Mutating a Nanobody Against a DUF7793 Protein

The target is a DUF7793 domain-containing protein from an unclassified Aequorivita. The site combines a strand, the loop preceding it and neighboring helices.

Target sequence: MERVLETEFCKFWTDGDILYIIYKPIEYLDIDIAKNIVSSRLRFQQGRKQVIFCDTRGIMDSSKIARDYLALEGSILTQKIAIFDDRKFATVMLKYYLFRNVPIVPTAIFTNRDDAITFLRIN

Starting nanobody: QVQLQESGGGLVQAGGSLTLSCAVSGLTFSNYAMGWFRQAPGKEREFVAAIASNGSFTYYTDSVKGRFTISRDNAKNTVFLQMNSLKPEDTAVYYCAADRGPPLVITVSEDAFDYWGQGTQVTVSS

Predicted complex (target, then binder):
Amino acid sequence: MERVLETEFCKFWTDGDILYIIYKPIEYLDIDIAKNIVSSRLRFQQGRKQVIFCDTRGIMDSSKIARDYLALEGSILTQKIAIFDDRKFATVMLKYYLFRNVPIVPTAIFTNRDDAITFLRIN
Amino acid sequence: QVQLQESGGGLVQAGGSLTLSCAVSGLTFSNYAMGWFRQAPGKEREFVAAIASNGSFTYYTDSVKGRFTISRDNAKNTVFLQMNSLKPEDTAVYYCAADRGPPLVITVSEDAFDYWGQGTQVTVSS
Repeated sequence: MERVLETEFCKFWTDGDILYIIYKPIEYLDIDIAKNIVSSRLRFQQGRKQVIFCDTRGIMDSSKIARDYLALEGSILTQKIAIFDDRKFATVMLKYYLFRNVPIVPTAIFTNRDDAITFLRIN
Repeated sequence: QVQLQESGGGLVQAGGSLTLSCAVSGLTFSNYAMGWFRQAPGKEREFVAAIASNGSFTYYTDSVKGRFTISRDNAKNTVFLQMNSLKPEDTAVYYCAADRGPPLVITVSEDAFDYWGQGTQVTVSS
């Protein structure tokens, strides 16, 4: 059976070395949701560092405390992050988030899903 | 007045090498990720390479990986593209572009880049 975890807020699976994280529709991402997402990811990873594909299109809004939590605790066990979001102005909002929460691993923002996957497969 | 000026383009035989330079003025260069894009006649402009503002993280499109090297000199406000083992399909106008971003972050979408040079022609003959 392929390893897949689906929660109320996210779907997770692995394909090769890539961990895929797809945010489900979330009108407002609060601290409780952020803790749930990070907890689920860490359990799914079982202590392994992975490269991350993150589809953020499901997130409509979030609190500052939730964003700060995702930045700090959400970077645990990551090697490289590709963020895919093709919505208007998503790049600007994602850059603002990353200015406030400077990544500790290589991070790239894409508006094309295949480009994001290619980024993660190249060392 | 932000200005990006590419140089180093020209005509070269297949298998040859060129170094492109892009001199940047009118901004705090160390706050900007830099990218190279190219556009062949009749084609859309495509991403070639990017380097994060602190120089520590680079990314290349598949077709140039292993042949091209992006680098930057923050003291001279200059970004470079070393192009080796050139092929006829590398023929294009090459543009440098600047994207304000934190360390270790790049964006490969051309829509994210704030400032663009006017381009320099690279022609690779058979």

Residues are numbered sequentially along each chain, not by an antibody scheme. The binder's CDR3 runs along target strand Thr107 to Phe110 and reaches the helix bearing Lys95 and Phe99, while CDR2 meets target Phe119. All structures and effects on binding are computed, and none has been tested experimentally. Each mutant is made from the incumbent, the best design so far, and compared with it.

1. Problem: Is the V108I mutant a poorer binder than the starting design? Solution: No, it is predicted to be equivalent, and the start remains the incumbent. Either side chain at this CDR3 position rests against target Phe110, so the extra carbon appears to add little.

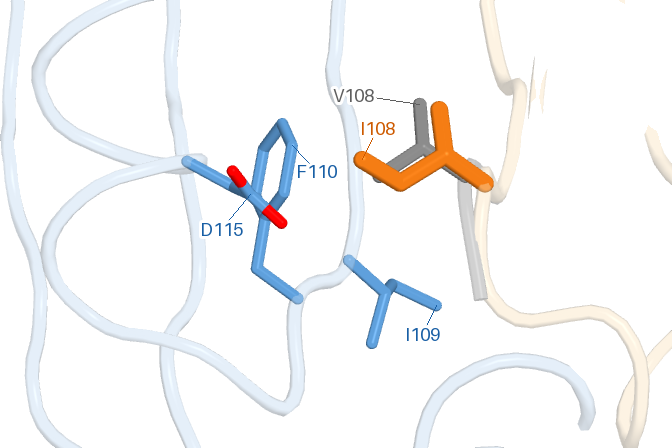
V108I is shown near target Ile109, Phe110 and Asp115, with the old side chain gray, the new one orange and target residues blue. Only one of the repeated predictions is pictured each time, with dashes for its possible hydrogen bonds; a bond that most other predictions lack is treated as absent in the text.

2. Problem: How do Y59L, G101N and V105D together rate as a change to binding? Solution: Harmful, by prediction. Originally, CDR2 Tyr59 lies against target Phe119, CDR3 Gly101 grazes target Phe99, and CDR3 Val105 meets target Leu98 and Pro103. The mutant cannot be placed reliably. Putting charged aspartate against a nonpolar patch may be costly, but no mutation is isolated.

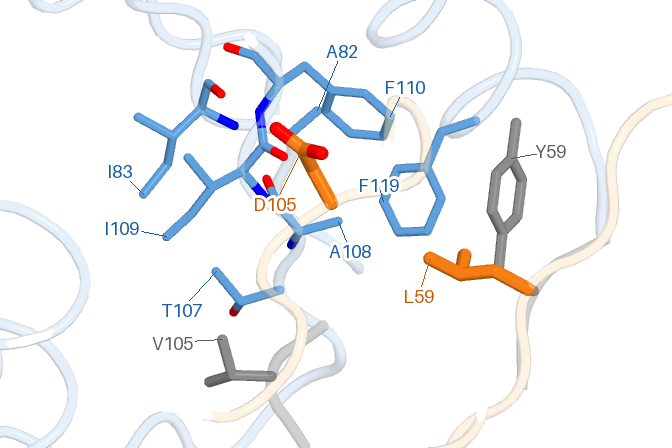
Y59L and V105D are overlaid on the earlier design's pose, near target Thr107 to Phe110 and Phe119.

3. Problem: Is the V105F mutant a stronger or weaker binder than the incumbent? Solution: Weaker, as modeled. The binder's valine fits against target Leu98 and Pro103, whereas phenylalanine yields no trustworthy binding arrangement. The ring may be too large for this space.

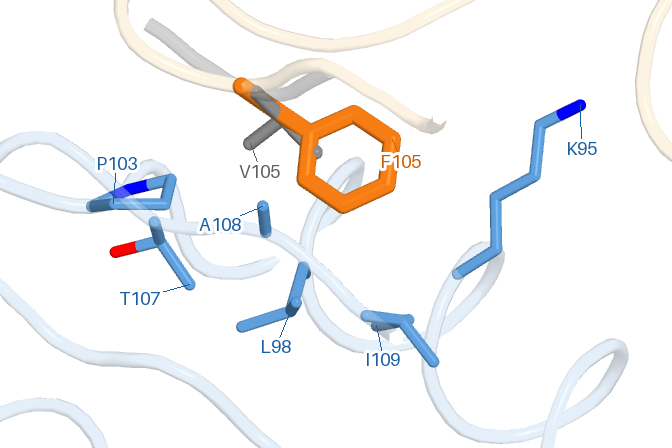
V105F is shown with target Lys95, Leu98, Pro103 and Ile109.

4. Problem: Do the CDR3 mutations D99E, L104E and I106V compromise recognition of the target? Solution: Yes, predicted recognition suffers. In the incumbent, Asp99 forms a salt bridge with target Lys95, Leu104 touches target Ile104 and Val105, and Ile106 touches target Ala108. The backbones of binder Leu104 and Ile106 also hydrogen-bond to the target strand. The mutant's placement is uncertain, so its contacts cannot show which mutation matters.

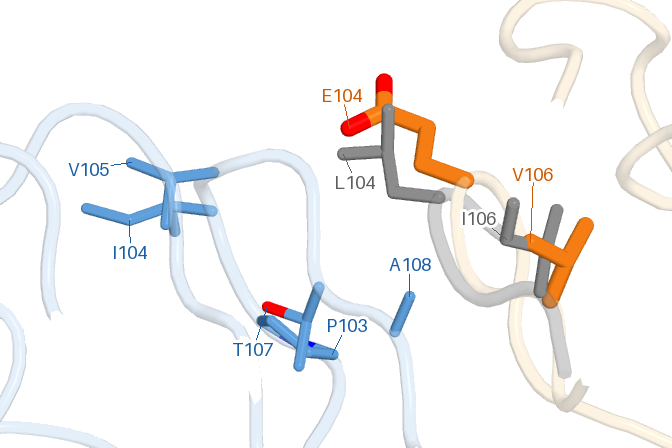
L104E and I106V appear beside target Pro103 to Val105, Thr107 and Ala108.

5. Problem: Does T107I strengthen binding? Solution: Yes, predicted binding strengthens greatly, and this mutant becomes the incumbent. The CDR3 threonine touched target Ile109; isoleucine keeps that contact and reaches target Lys95, although binder Ile106 stops touching target Ala108. A larger, nonpolar side chain probably suits the surface formed by Ile109 and the lysine's hydrocarbon stem.

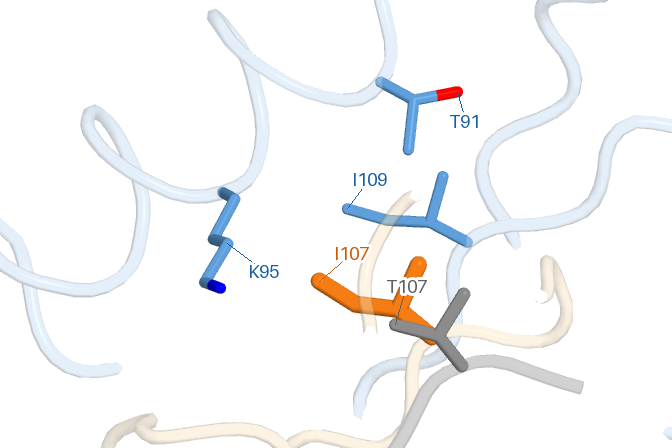
T107I is shown among target Thr91, Lys95 and Ile109.

6. Problem: Is the A112G mutant a poorer binder than the incumbent? Solution: Yes, it is predicted to be poorer. The backbone hydrogen bond from this CDR3 position to target Lys95 survives. Binder Ile106 regains target Ala108, while binder Leu104 loses target Pro106. Glycine may loosen the loop, though these contacts do not establish that.

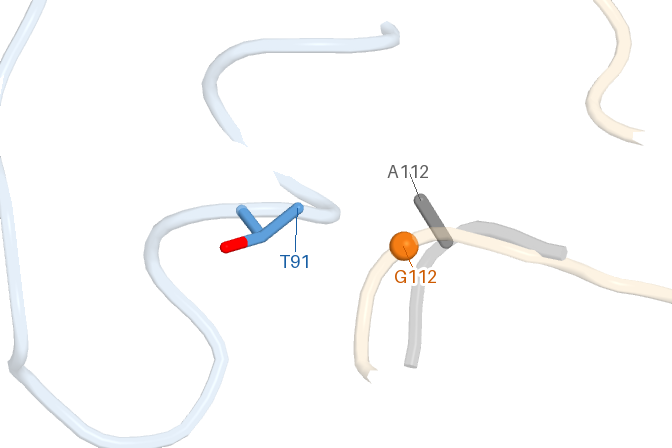
A112G appears near target Thr91.

7. Problem: How does P102L rate as a change to binding? Solution: Very harmful, by prediction. Both CDR3 residues nestle against target Leu98, Phe99 and Val102, and binder Tyr59 even gains target Ile122, so the contacts do not explain the drop. Proline's ring may hold the loop in a useful shape.

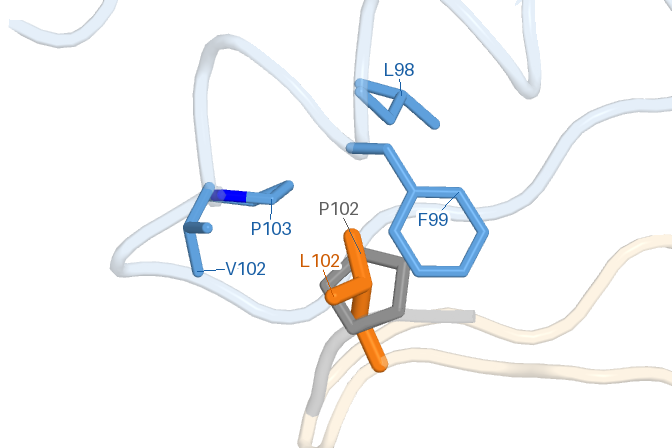
P102L is shown with target Leu98, Phe99, Val102 and Pro103.

8. Problem: Is the L104F mutant a stronger or weaker binder than the incumbent? Solution: It is expected to be weaker. Phenylalanine keeps the backbone hydrogen bond with target Thr107 but gives up leucine's contacts with target Ile104, Val105 and Pro106. Among other shifts, binder Asp114 loses its salt bridge to target Lys95. The ring may be too bulky beside the target loop.

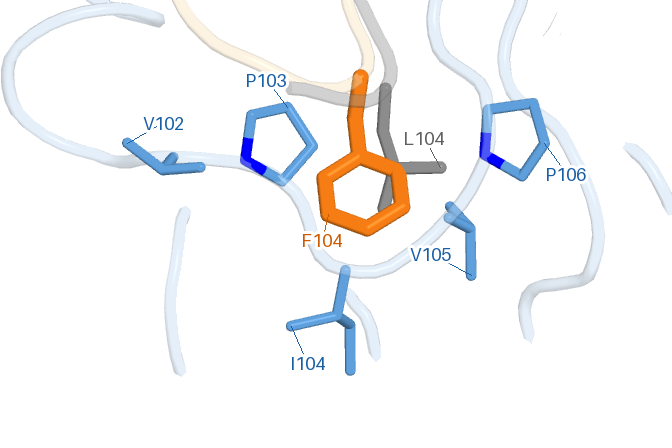
L104F appears beside target residues Val102 to Pro106.

9. Problem: Do D99N, R100F and L104Q compromise recognition? Solution: Yes, severely, as modeled. Binder Asn99 offers target Lys95 a hydrogen bond in place of a salt bridge. Binder Phe100 touches target Phe99, as arginine did, and adds a backbone hydrogen bond to that lysine. Binder Gln104 keeps its backbone pairing but loses leucine's nonpolar contacts. The lost charge is a plausible cause, though this mutant alone cannot show it.

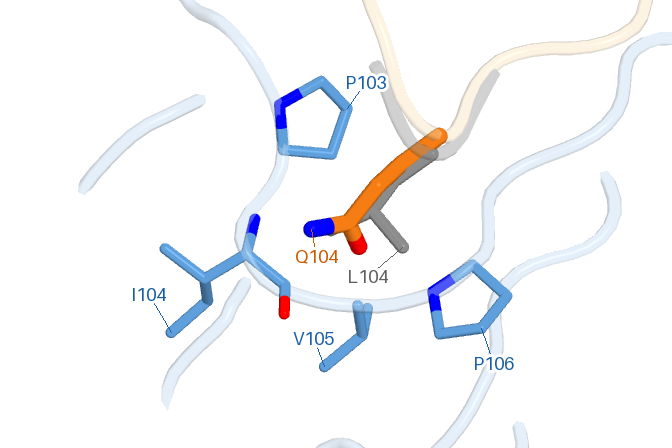
L104Q is shown with target residues Pro103 to Pro106.

10. Problem: Does L104N strengthen binding? Solution: Yes, predicted binding improves, and L104N joins T107I in the incumbent. Asparagine lets go of target Ile104 and Pro106, retains target Val105 and the backbone pairing with target Thr107, and hydrogen-bonds to the backbone of target Pro103. Meanwhile, target Lys95 trades its salt bridge with binder Asp114 for a bond to the backbone of binder Arg100. The short amide seems to have suitable reach for the target loop's backbone.

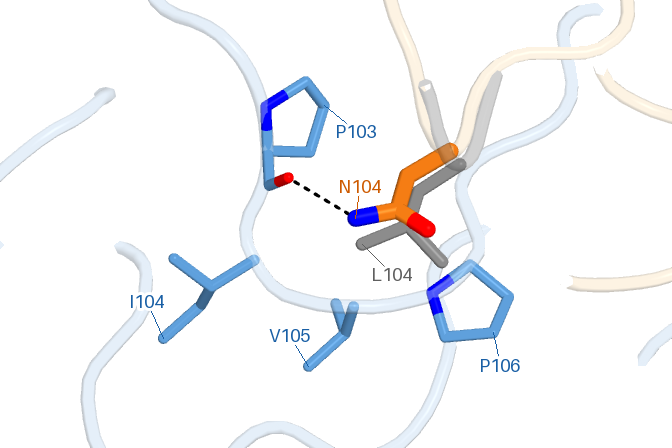
L104N appears beside target residues Pro103 to Pro106.

11. Problem: Is the P103A mutant a poorer binder than the incumbent? Solution: Yes, it is computed to be poorer. The binder's CDR3 proline leans on target Val102, whereas alanine only brushes target Val102 and Pro103. Both contact area and loop stiffness probably decline.

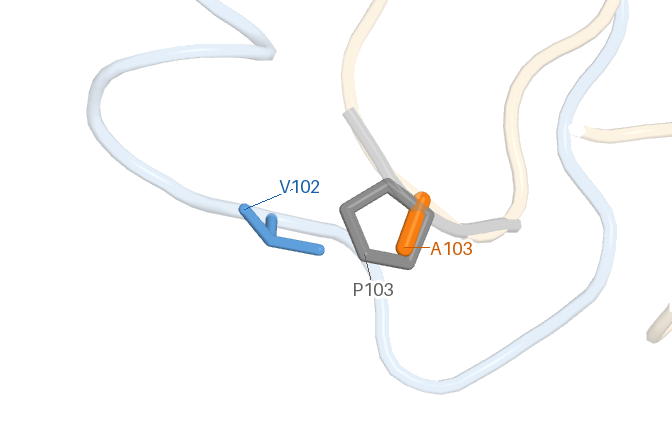
P103A is shown near target Val102.

12. Problem: How does D99N alone rate as a change to binding? Solution: Very harmful, by prediction. The salt bridge to target Lys95 becomes a hydrogen bond. Binder Ala112 and Asp114 engage that lysine while Arg100 releases it, and binder Pro103 loses target Val102. Since asparagine nearly matches aspartate in shape, the negative charge is probably what matters.

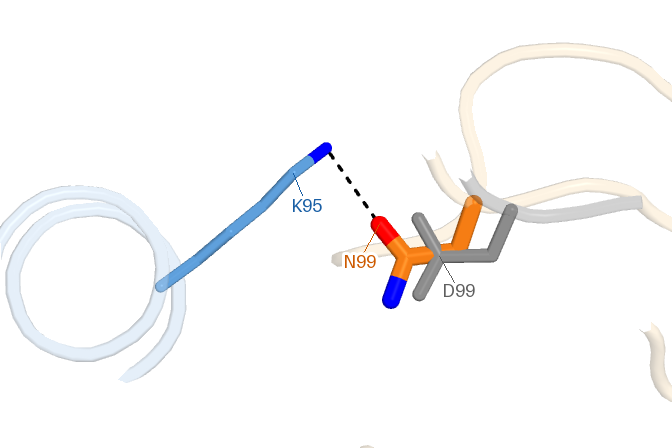
D99N appears with target Lys95.

13. Problem: Is the mutant carrying N104L, I107T and F113Y a stronger or weaker binder than the incumbent? Solution: Much weaker, as modeled. Binder Leu104 regains target Ile104 but loses the hydrogen bond to target Pro103, and binder Thr107 no longer reaches target Lys95. CDR3 position 113 makes no lasting contact either way. Undoing both earlier gains could explain the fall, leaving the effect of F113Y unknown.

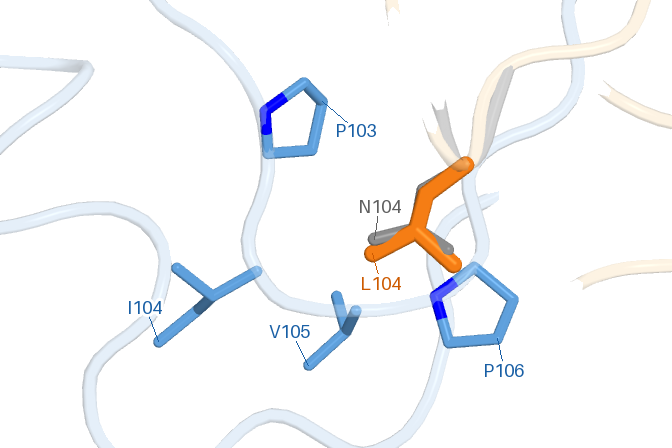
N104L is shown beside target residues Pro103 to Pro106.

14. Problem: Does D99W compromise recognition? Solution: Yes, predicted recognition suffers. Tryptophan lies against target Lys95 but cannot form a salt bridge, again suggesting a need for charge. That packing, or a new contact between binder Asp111 and target Lys88, may explain why the loss is milder than with asparagine.

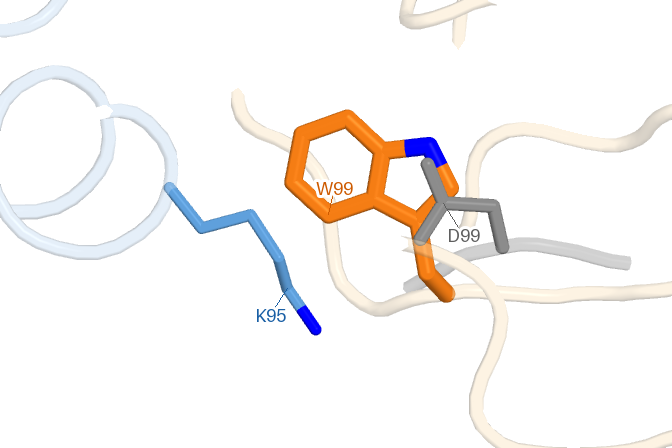
D99W appears with target Lys95.

15. Problem: Does F57M strengthen binding? Solution: No, predicted binding gets much weaker. This CDR2 position still touches target Pro106 and Phe119, but contacts shift elsewhere: binder Asn104 loses its hydrogen bond to target Pro103, for example, while binder Tyr59 gains one to the backbone of target Asp115. A rigid aromatic ring may seat against proline and phenylalanine better than flexible methionine does.

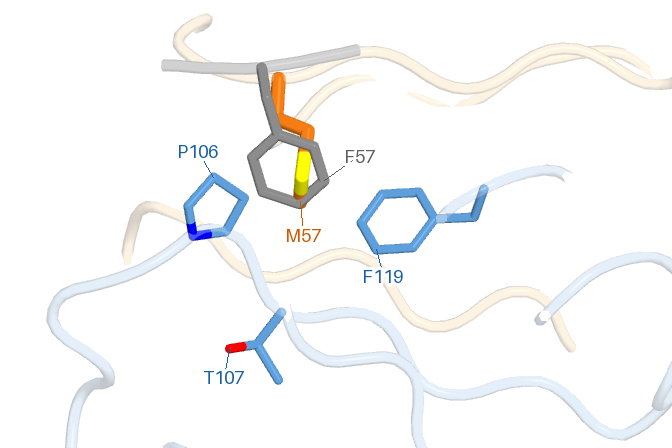
F57M is shown with target Pro106, Thr107 and Phe119.

16. Problem: Is the mutant carrying T58S, R100Y and G101S a poorer binder than the incumbent? Solution: No, it is predicted to be better, and all three mutations are kept. Binder Tyr100 preserves the backbone hydrogen bond to target Lys95 and adds contact with target Phe99. As before, binder position 58 makes no lasting contact and position 101 only skims those two target residues. Aromatic packing may help, but no single mutation can take the credit.

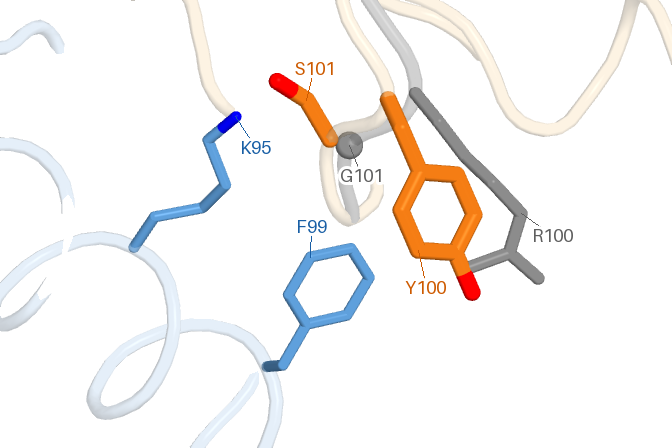
R100Y and G101S appear near target Lys95 and Phe99.

The best design overall carries T58S, R100Y, G101S, L104N and T107I. It is predicted to bind far better than the start, with a confidently modeled interface.

Final sequence: QVQLQESGGGLVQAGGSLTLSCAVSGLTFSNYAMGWFRQAPGKEREFVAAIASNGSFSYYTDSVKGRFTISRDNAKNTVFLQMNSLKPEDTAVYYCAADYSPPNVIIVSEDAFDYWGQGTQVTVSS

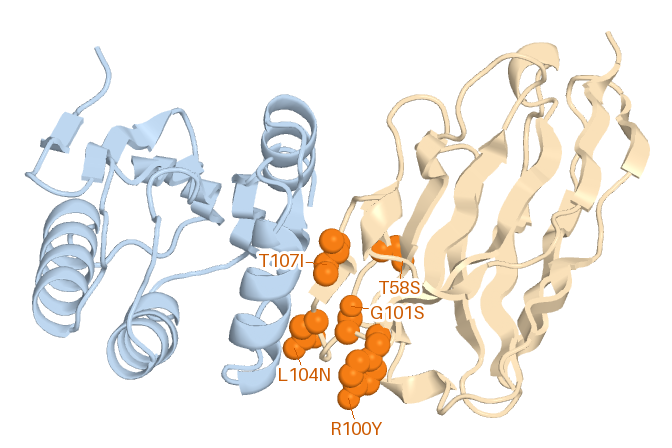
The final complex shows the target in pale blue and the binder in pale orange, with side chains that differ from the start as orange spheres.

The predictions favor a CDR3 that pairs its backbone with the target strand through binder positions 104, 106 and 108. Along that stretch of the binder, they prefer a short amide at 104, compact valine at 105, nonpolar isoleucine at 107, and valine or isoleucine at 108. They also favor binder Asp99 opposite target Lys95, prolines at binder 102 and 103, and aromatic Phe57 against target Pro106 and Phe119. Binder Tyr59 and Tyr100 meet target phenylalanines, though neither position is tested alone. The changes to avoid in the binder are removing the charge at 99, placing phenylalanine at 104 or 105, replacing either proline, and introducing methionine at 57 or glycine at 112.